# Editing a minibinder against a Kribbella peptidoglycan-binding protein

The target is a peptidoglycan-binding protein from Kribbella, or possibly one domain of it: MRITRKAAAAALAITALGSALTVAGPANAATPTAATPNCTKLKSTNLGNGWFLNTPGYDAPAGKSSFGCYLELGDRNTAVLWLQKTIAYCYDDGDIVEDGIYGTLTREKVKAVQRHGGVQPTGIYGPLTRKSMQWRLYNVNTKRYSELCYKVR

The starting design is a 65-residue minibinder: DFKKKMKESLSGLSIIFKEEGEEELLEIGKKSINPEDFKKFLKEAKTKDNKEIKELFKKFFLKKK

Here is the predicted structure of the unmutated complex.
């Protein structure tokens, strides 16, 4: 398993005497790992009254959250597109390009959104970023997106 | 039609008011809504988080005498 670049910086290792050069990094409980799946599509949460929350997700095994996934530089899919559209609308971002490609501009904007939400600004979208963000809801009865953006708990 | 959009927006707001048992405040505020003030509210609330949206709603529609 590869430790992501971001995770290694948070806790400086106590140097173990007699070891080869070793960094005793923190436990990787809150940080994405290389084994964490990529978000490949949108997954829906039913909020009632016809309202659905659609956010990046994947086809998770039984018992695992469909939202335990990541988007990062180089990803290209519908989940990236919705993330970009969400940033454009809910964060009044006129500069982001809504092309479904997680390029350097998208990474830069995700960092800004993370800073706004009090999450470490890695530029890597993950479950903590999802929870910290505000999203438009979709109503299946009216076939319209919400005017307001909501943080879903 | 803005009337339908207003009804739909109130339906969406009920989600965040329900989260903390504040549905009654939403129902009370609904009785004080006019279209012009609700339009202003939507514009101001667009970029706010759930707590701020609820506080703004109360300011617009519950604190008026």

The site on the target combines strand residues such as L47 and W51, the helical Y89, and loop residues including D92, Q134 and much of the stretch from T142 to R153. It offers aromatic and aliphatic surfaces alongside charged groups. The binder meets it with helices 1, 3 and 4 and the loop between the last two. Every structure and outcome here is a computational prediction, and none comes from an assay.

## Step 1: A45V

Is the A45V variant predicted to retain less affinity than the starting design? Yes, far less. The binder's A45, in helix 3, rests against the target's L148, and with valine the binder has no reliable placement. A branched side chain may need more room than this spot offers. The starting design remains the best design so far.

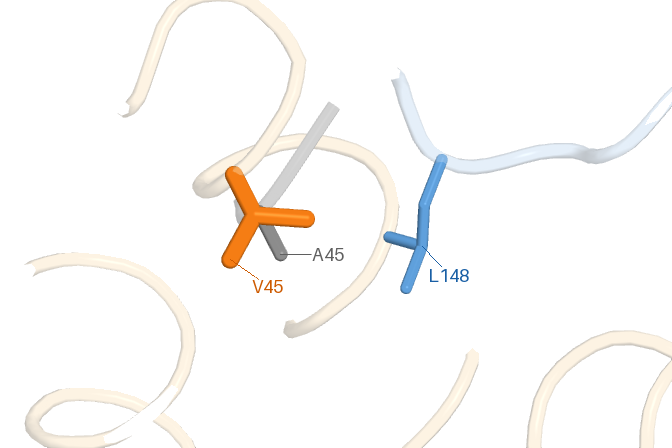
A45V beside the target's L148, with the old side chain in gray, the new one in orange and target residues in blue. Here and below, any dashes link polar atoms that lie close in one sampled model; only those that persist from model to model count as bonds in the text.

## Step 2: E20D

What is the predicted outcome of E20D? A large reduction in binding, so the edit is dropped. E20, in the binder's helix 1, forms a salt bridge with the target's R153. Aspartate keeps the charge on a shorter arm, but the variant yields no dependable complex, and the contacts do not settle why.

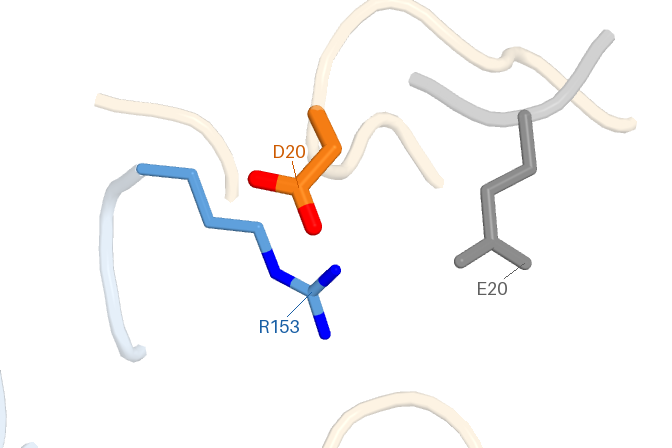
E20D near the target's R153, with the variant laid onto the earlier design's pose.

## Step 3: S11W and I53V

Is the version with S11W and I53V expected to be a better binder? No, a much poorer one, and it is set aside. S11, in helix 1, hydrogen-bonds to the target's W51, while I53, in helix 4, lies against target L148 and Y150. The variant's position is uncertain. Tryptophan may crowd the first spot, or valine may underfill the second.

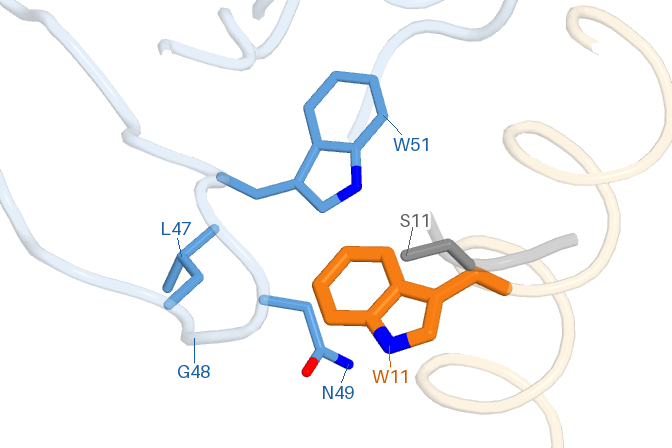
S11W among the target's L47, G48, N49 and W51.

## Step 4: S9T and K46R

Suppose we claim that S9T with K46R binds better. Do the predictions agree? They do, and this becomes the best design so far. In helix 1, S9 only grazes the target's E147 and Y150, whereas threonine, with its extra methyl group, packs against target L148. In helix 3, R46 keeps lysine's contact with target Y89 and salt bridge to D92, and adds a hydrogen bond to the Y89 backbone. This step alone cannot divide the credit.

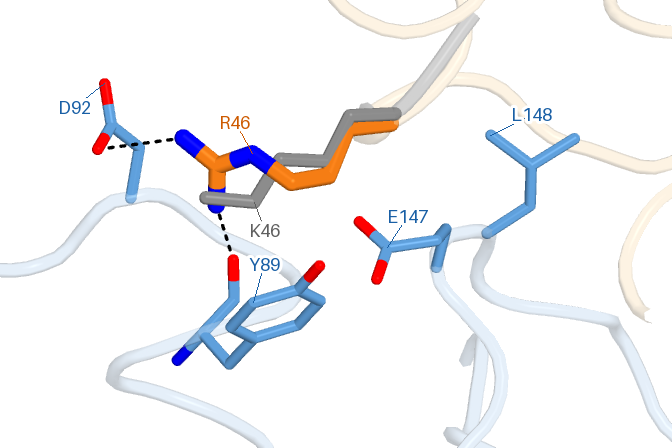
K46R with the target's Y89, D92, E147 and L148.

## Step 5: E8W and T47I

Following E8W and T47I, how does predicted binding compare with the best design so far? It is far worse, and neither edit stays. E8, in helix 1, lies against the target's W51, hydrogen-bonds to T142 and pairs with R144. The binder's loop residue T47 makes a backbone hydrogen bond to target Q134. No convincing complex emerges afterward. Replacing an acid beside arginine with a bulky ring is a plausible cause, though T47I may contribute.

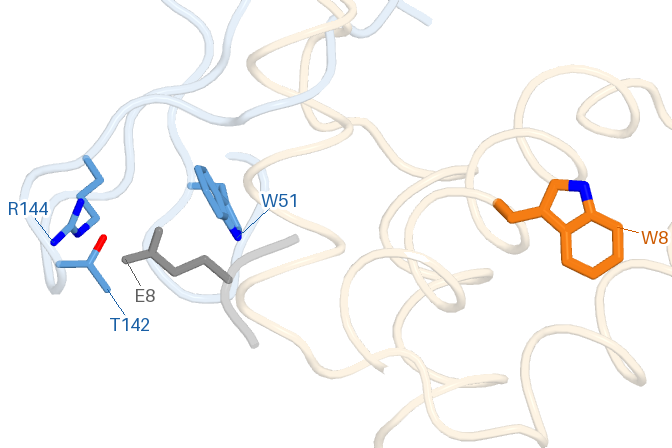
E8W, laid onto the earlier design's pose, beside the target's W51, T142 and R144.

## Step 6: L13E and L42R

Do L13E and L42R strengthen binding in the model? No, it falls sharply, and both leucines stay. L13, in helix 1, brushes the target's L148 and Y150, and L42, in helix 3, sits against that same L148. The variant has no settled pose. Both edits put charge near a hydrophobic patch, where shedding water would probably be costly.

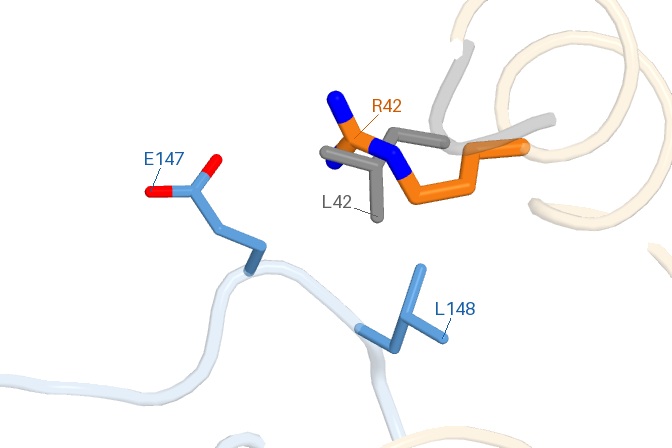
L42R, laid onto the earlier design's pose, near the target's E147 and L148.

## Step 7: G12K and F41I

Does the variant with G12K and F41I retain less predicted affinity? Yes, much less, so it is discarded. G12, in helix 1, makes only slight contact with the target's W51 and Y150, while F41, in helix 3, leans on target L148. The edited binder cannot be placed with confidence. A long, charged lysine may suit these nonpolar surroundings poorly, but losing the phenylalanine ring could also matter.

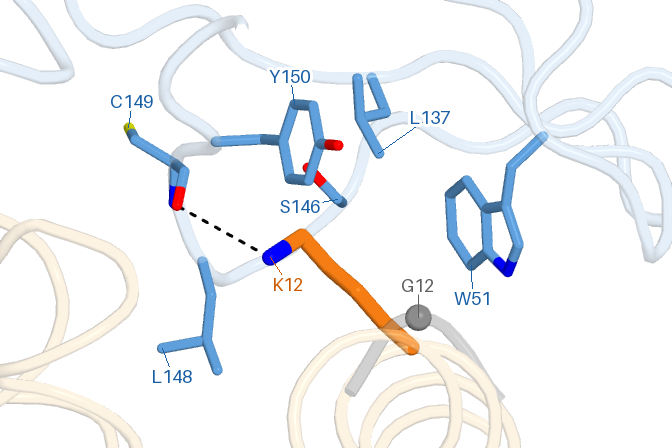
G12K among target residues including W51, L137, L148 and Y150.

## Step 8: R46V

What does R46V do to computed binding? It reduces it, so arginine stays. Valine still touches the target's Y89, but can form neither the hydrogen bond to its backbone nor the salt bridge to D92. The binder's D49 also loses contact with target Q134. Hydrophobic contact alone seems insufficient at position 46.

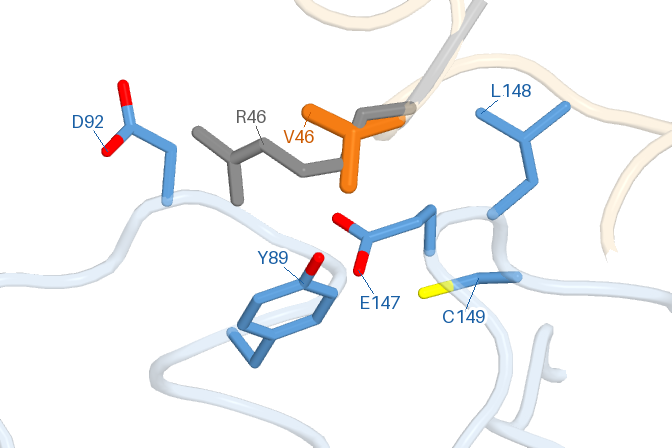
R46V with nearby target residues, including Y89 and D92.

## Step 9: E20A

Is the E20A version predicted to be the better binder? No, the two are on par, and the edit is not kept. In the best design so far, E20 no longer holds a steady contact with the target, and alanine makes none either. The binder's T47 loses its backbone hydrogen bond to target Q134 at no evident cost. The acid is apparently dispensable here, which cautions against blaming the E20D result simply on a lost salt bridge.

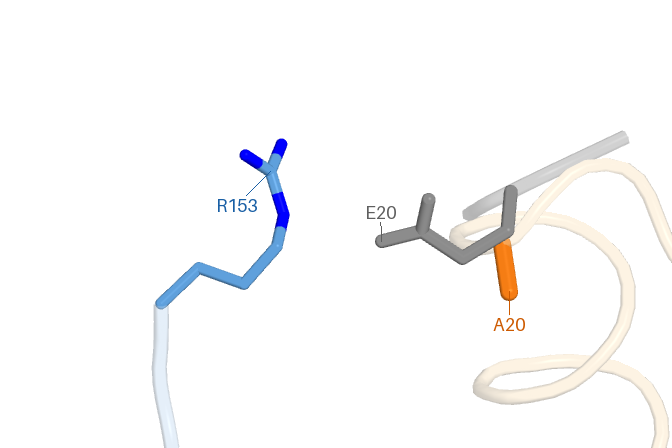
E20A near the target's R153.

## Step 10: R46K

Take the claim that R46K improves binding. Does the model agree? No, it is about equal, and R46 remains. Lysine gives up the hydrogen bond to the target's Y89 backbone but keeps the packing on Y89 and the salt bridge to D92. A long, positive side chain therefore seems to be what counts. Since this variant is just the starting design plus S9T, it also points to threonine as the main source of the gain in step 4.

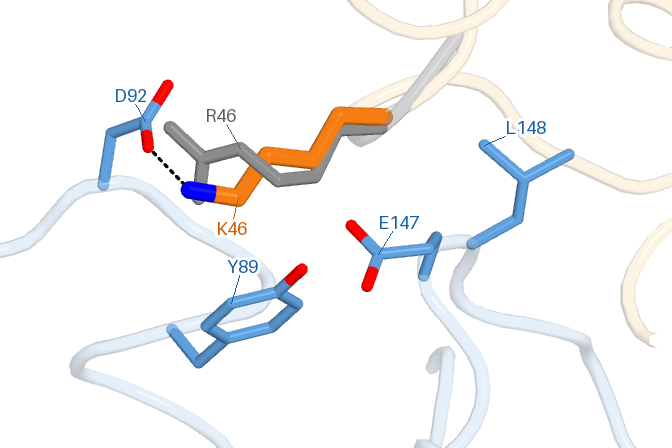
R46K beside the target's Y89, D92, E147 and L148.

## Step 11: L13K and I53V

After L13K and I53V, how does the binder compare? It is predicted to bind far worse, and the pair is dropped. Beforehand, the binder's L13 skims the target's L148 and Y150, and its I53 rests on Y150. Afterward there is no trustworthy pose. Both a charge at position 13 and I53V have now appeared in two large losses, but never alone, so either could be responsible.

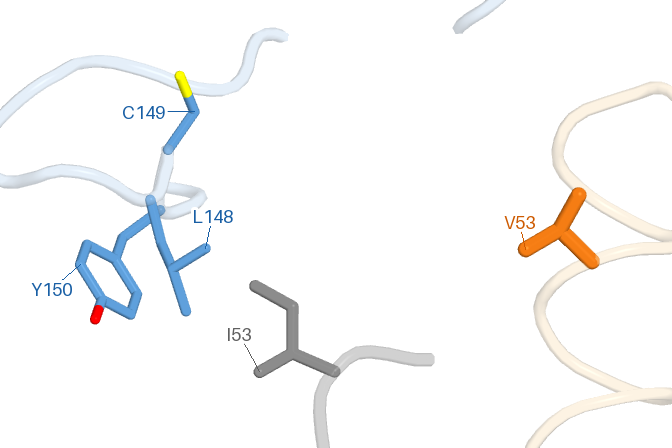
I53V, laid onto the earlier design's pose, by the target's L148, C149 and Y150.

## Step 12: K4E

Does K4E raise predicted binding? No, it stays about the same, and K4 is retained. Reversing the charge near the target's R144 might look attractive, but both lysine and glutamate at this helix 1 position hardly reach it. The contact is probably too slight for charge to matter much.

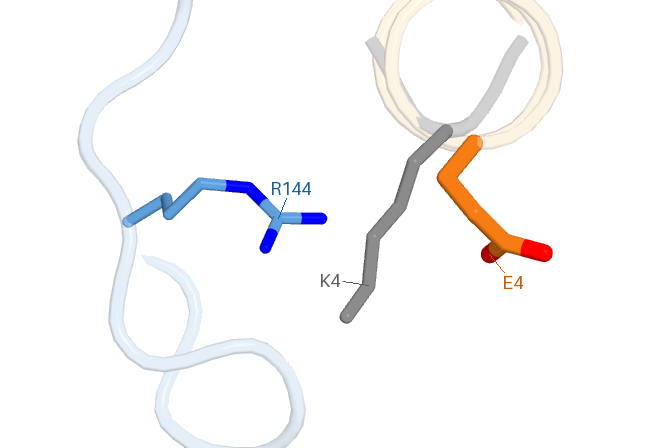
K4E near the target's R144.

## Step 13: L42M and R46L

Is the variant with L42M and R46L expected to retain less affinity? Yes, it retains less and is not kept. Methionine at 42 touches the target's E147 where leucine touched L148. Leucine at 46 keeps contact with target Y89 but loses the hydrogen bond and the D92 salt bridge. Elsewhere, the binder's N50 gains contact with target Y150, while its E8 stops packing on R144 and its T47 loses the bond to Q134. The result echoes R46V, although L42M may share the blame.

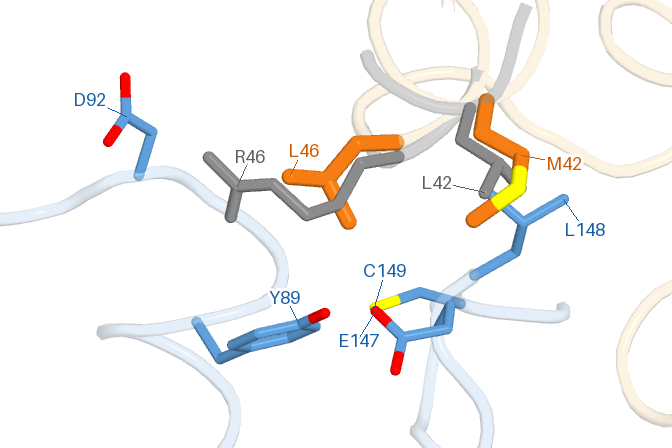
R46L and L42M with target residues including Y89, D92, E147 and L148.

## Step 14: E19D and A45F

What is the modelled outcome of E19D with A45F? A large reduction, so both are left behind. E19, in helix 1, lies against the target's R153, and the binder's A45 against target L148. The variant finds no reliable position. Since valine alone was poorly tolerated at 45, crowding by phenylalanine is a reasonable guess, but the shorter acid at 19 is not cleared.

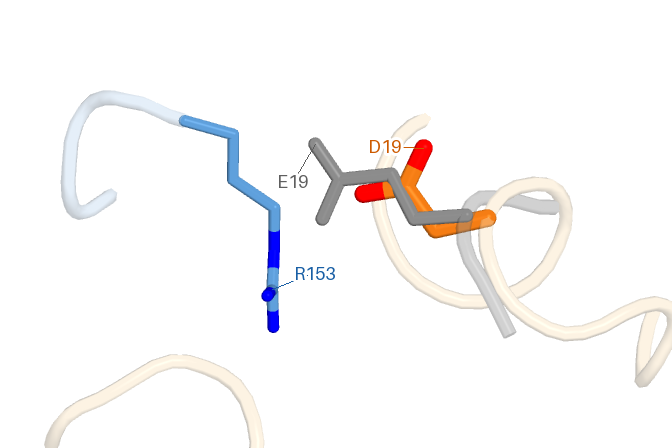
E19D near the target's R153.

## Step 15: E8D

Is the E8D version a better binder by prediction? Yes, and it becomes the best design so far. Aspartate keeps the contact with the target's W51 and the salt bridge to R144, while giving up the hydrogen bond to T142 and the packing on T142 and R144. The binder's K4 now lies against that arginine. The shorter acid may hold the charge pair with less flexibility to lose, though the contacts alone do not explain the gain.

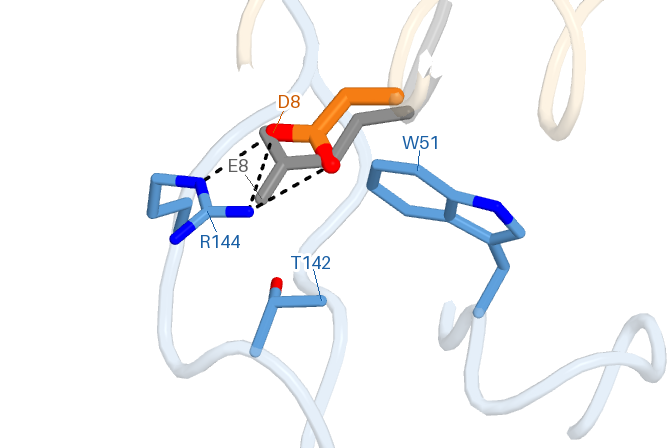
E8D with the target's W51, T142 and R144.

## Step 16: R46K and N50V

Would the predictions support a claim that R46K with N50V binds better? No, it binds far worse, and neither edit is adopted. K46 again keeps the salt bridge to the target's D92 and loses the bond to the Y89 backbone. N50, in helix 4, lies against target K151 and hydrogen-bonds to its backbone, which a valine side chain cannot do. V50 touches target Y150 instead, while the binder's D49 and I53 lose their contacts with Q134 and Y150, respectively. R46K alone made little difference in an earlier design, so N50V is the likelier cause.

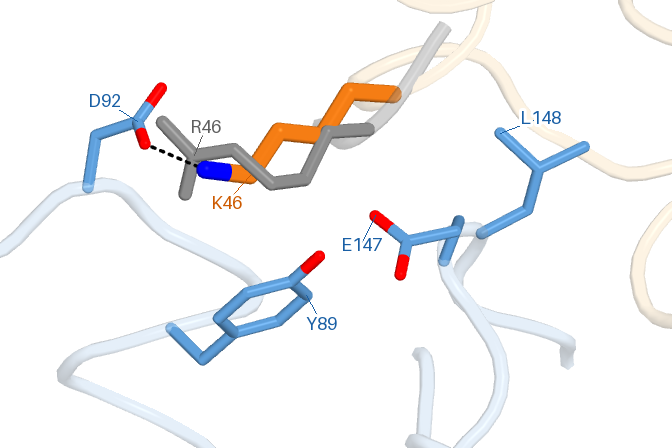
R46K shown with the target's Y89, D92, E147 and L148.

## Step 17: K5H and K48L

With K5H and K48L, how does computed binding compare with the best design so far? It is much weaker, so both lysines stay. In helix 1, K5 packs against the target's E147, and histidine hydrogen-bonds to it instead. In the binder's loop, position 48 keeps its backbone hydrogen bond to target Q134. These modest changes do not account for so large a loss.

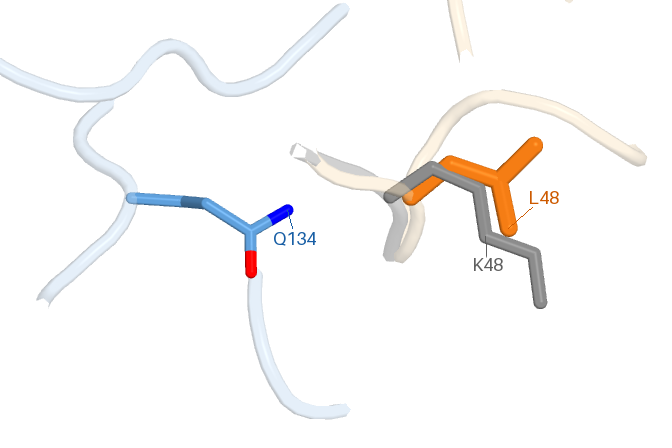
K48L beside the target's Q134.

## Step 18: G12V and K65N

Do G12V and K65N make the binder hold the target better? Yes, predicted binding goes up, and this is now the best design so far. Where glycine scarcely met the target, V12 packs against its W51, L137 and L148. Position 65, at the binder's end, has no steady contact before or after. The binder's L13 now packs on target L148, and its E19 gains packing and a hydrogen bond with Y150, while its F41, L42 and A45 leave L148. Filling a hydrophobic gap is an appealing explanation, though G12V is never tried alone.

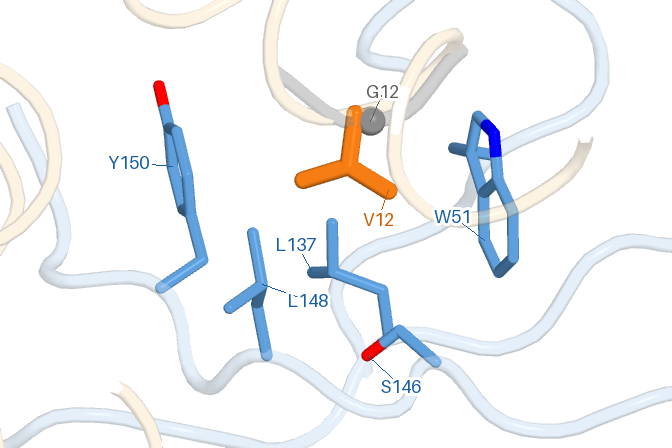
G12V among the target's W51, L137, S146, L148 and Y150.

## Step 19: E19P

Does the E19P variant retain less affinity in the model? Yes, it retains less, and E19 stays. Glutamate lies against the target's Y150 and R153, hydrogen-bonding to the first and forming a salt bridge with the second. Proline makes no lasting contact and may also distort helix 1. The binder's V12 and L13 leave target L148 as its F41 and L42 return there, V12 picks up target Y150, and its S11 stops packing on target W51.

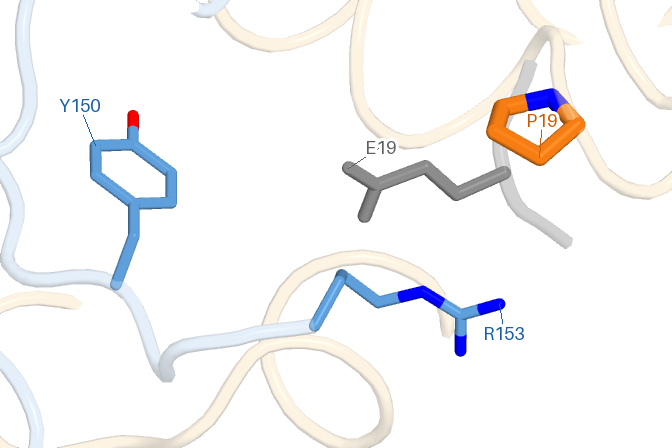
E19P near the target's Y150 and R153.

## What this target wants from a binder

The best design overall comes from step 18 and carries E8D, S9T, G12V, K46R and K65N. It has a confidently modelled interface and is predicted to bind far better than the starting design.

Its sequence is: DFKKKMKDTLSVLSIIFKEEGEEELLEIGKKSINPEDFKKFLKEARTKDNKEIKELFKKFFLKKN

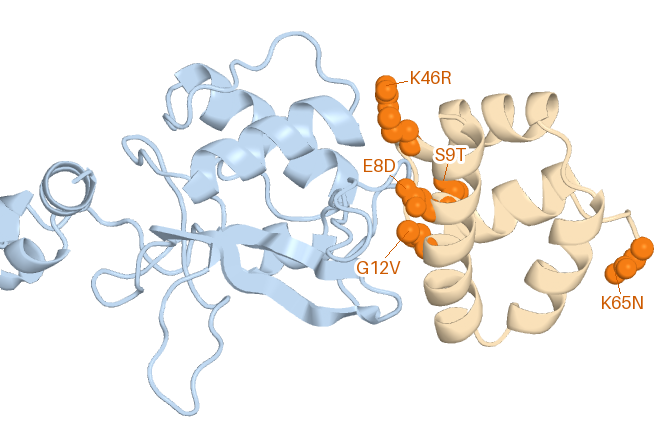
The whole final complex, with the target in pale blue, the binder in pale orange and the side chains that differ from the start as orange spheres.

The predictions favor a close, largely nonpolar fit between helix 1 and the target's L47, W51, L137, L148 and Y150. The binder supplies it with compact T9 and V12 and the larger L13, I15 and I16, helped by I53 from helix 4. Its small S11 hydrogen-bonds to target W51 and N49.

Around that patch, they favor matched polar partners: aspartate at binder position 8 for the target's R144, glutamate at 19 for Y150 and R153, arginine or lysine at 46 for Y89 and D92, and asparagine at 50 for the K151 backbone. Binder positions 4 and 20 are less demanding, accepting glutamate and alanine respectively, although aspartate at 20 fares badly in the starting design.

The predictions argue against enlarging the binder's A45, putting proline at 19, or placing a hydrophobic residue at 46. With less certainty, because these edits come in pairs, they also disfavor tryptophan at 8 or 11, charge at 12, 13 or 42, valine at 50 or 53, and the combination of K5H and K48L.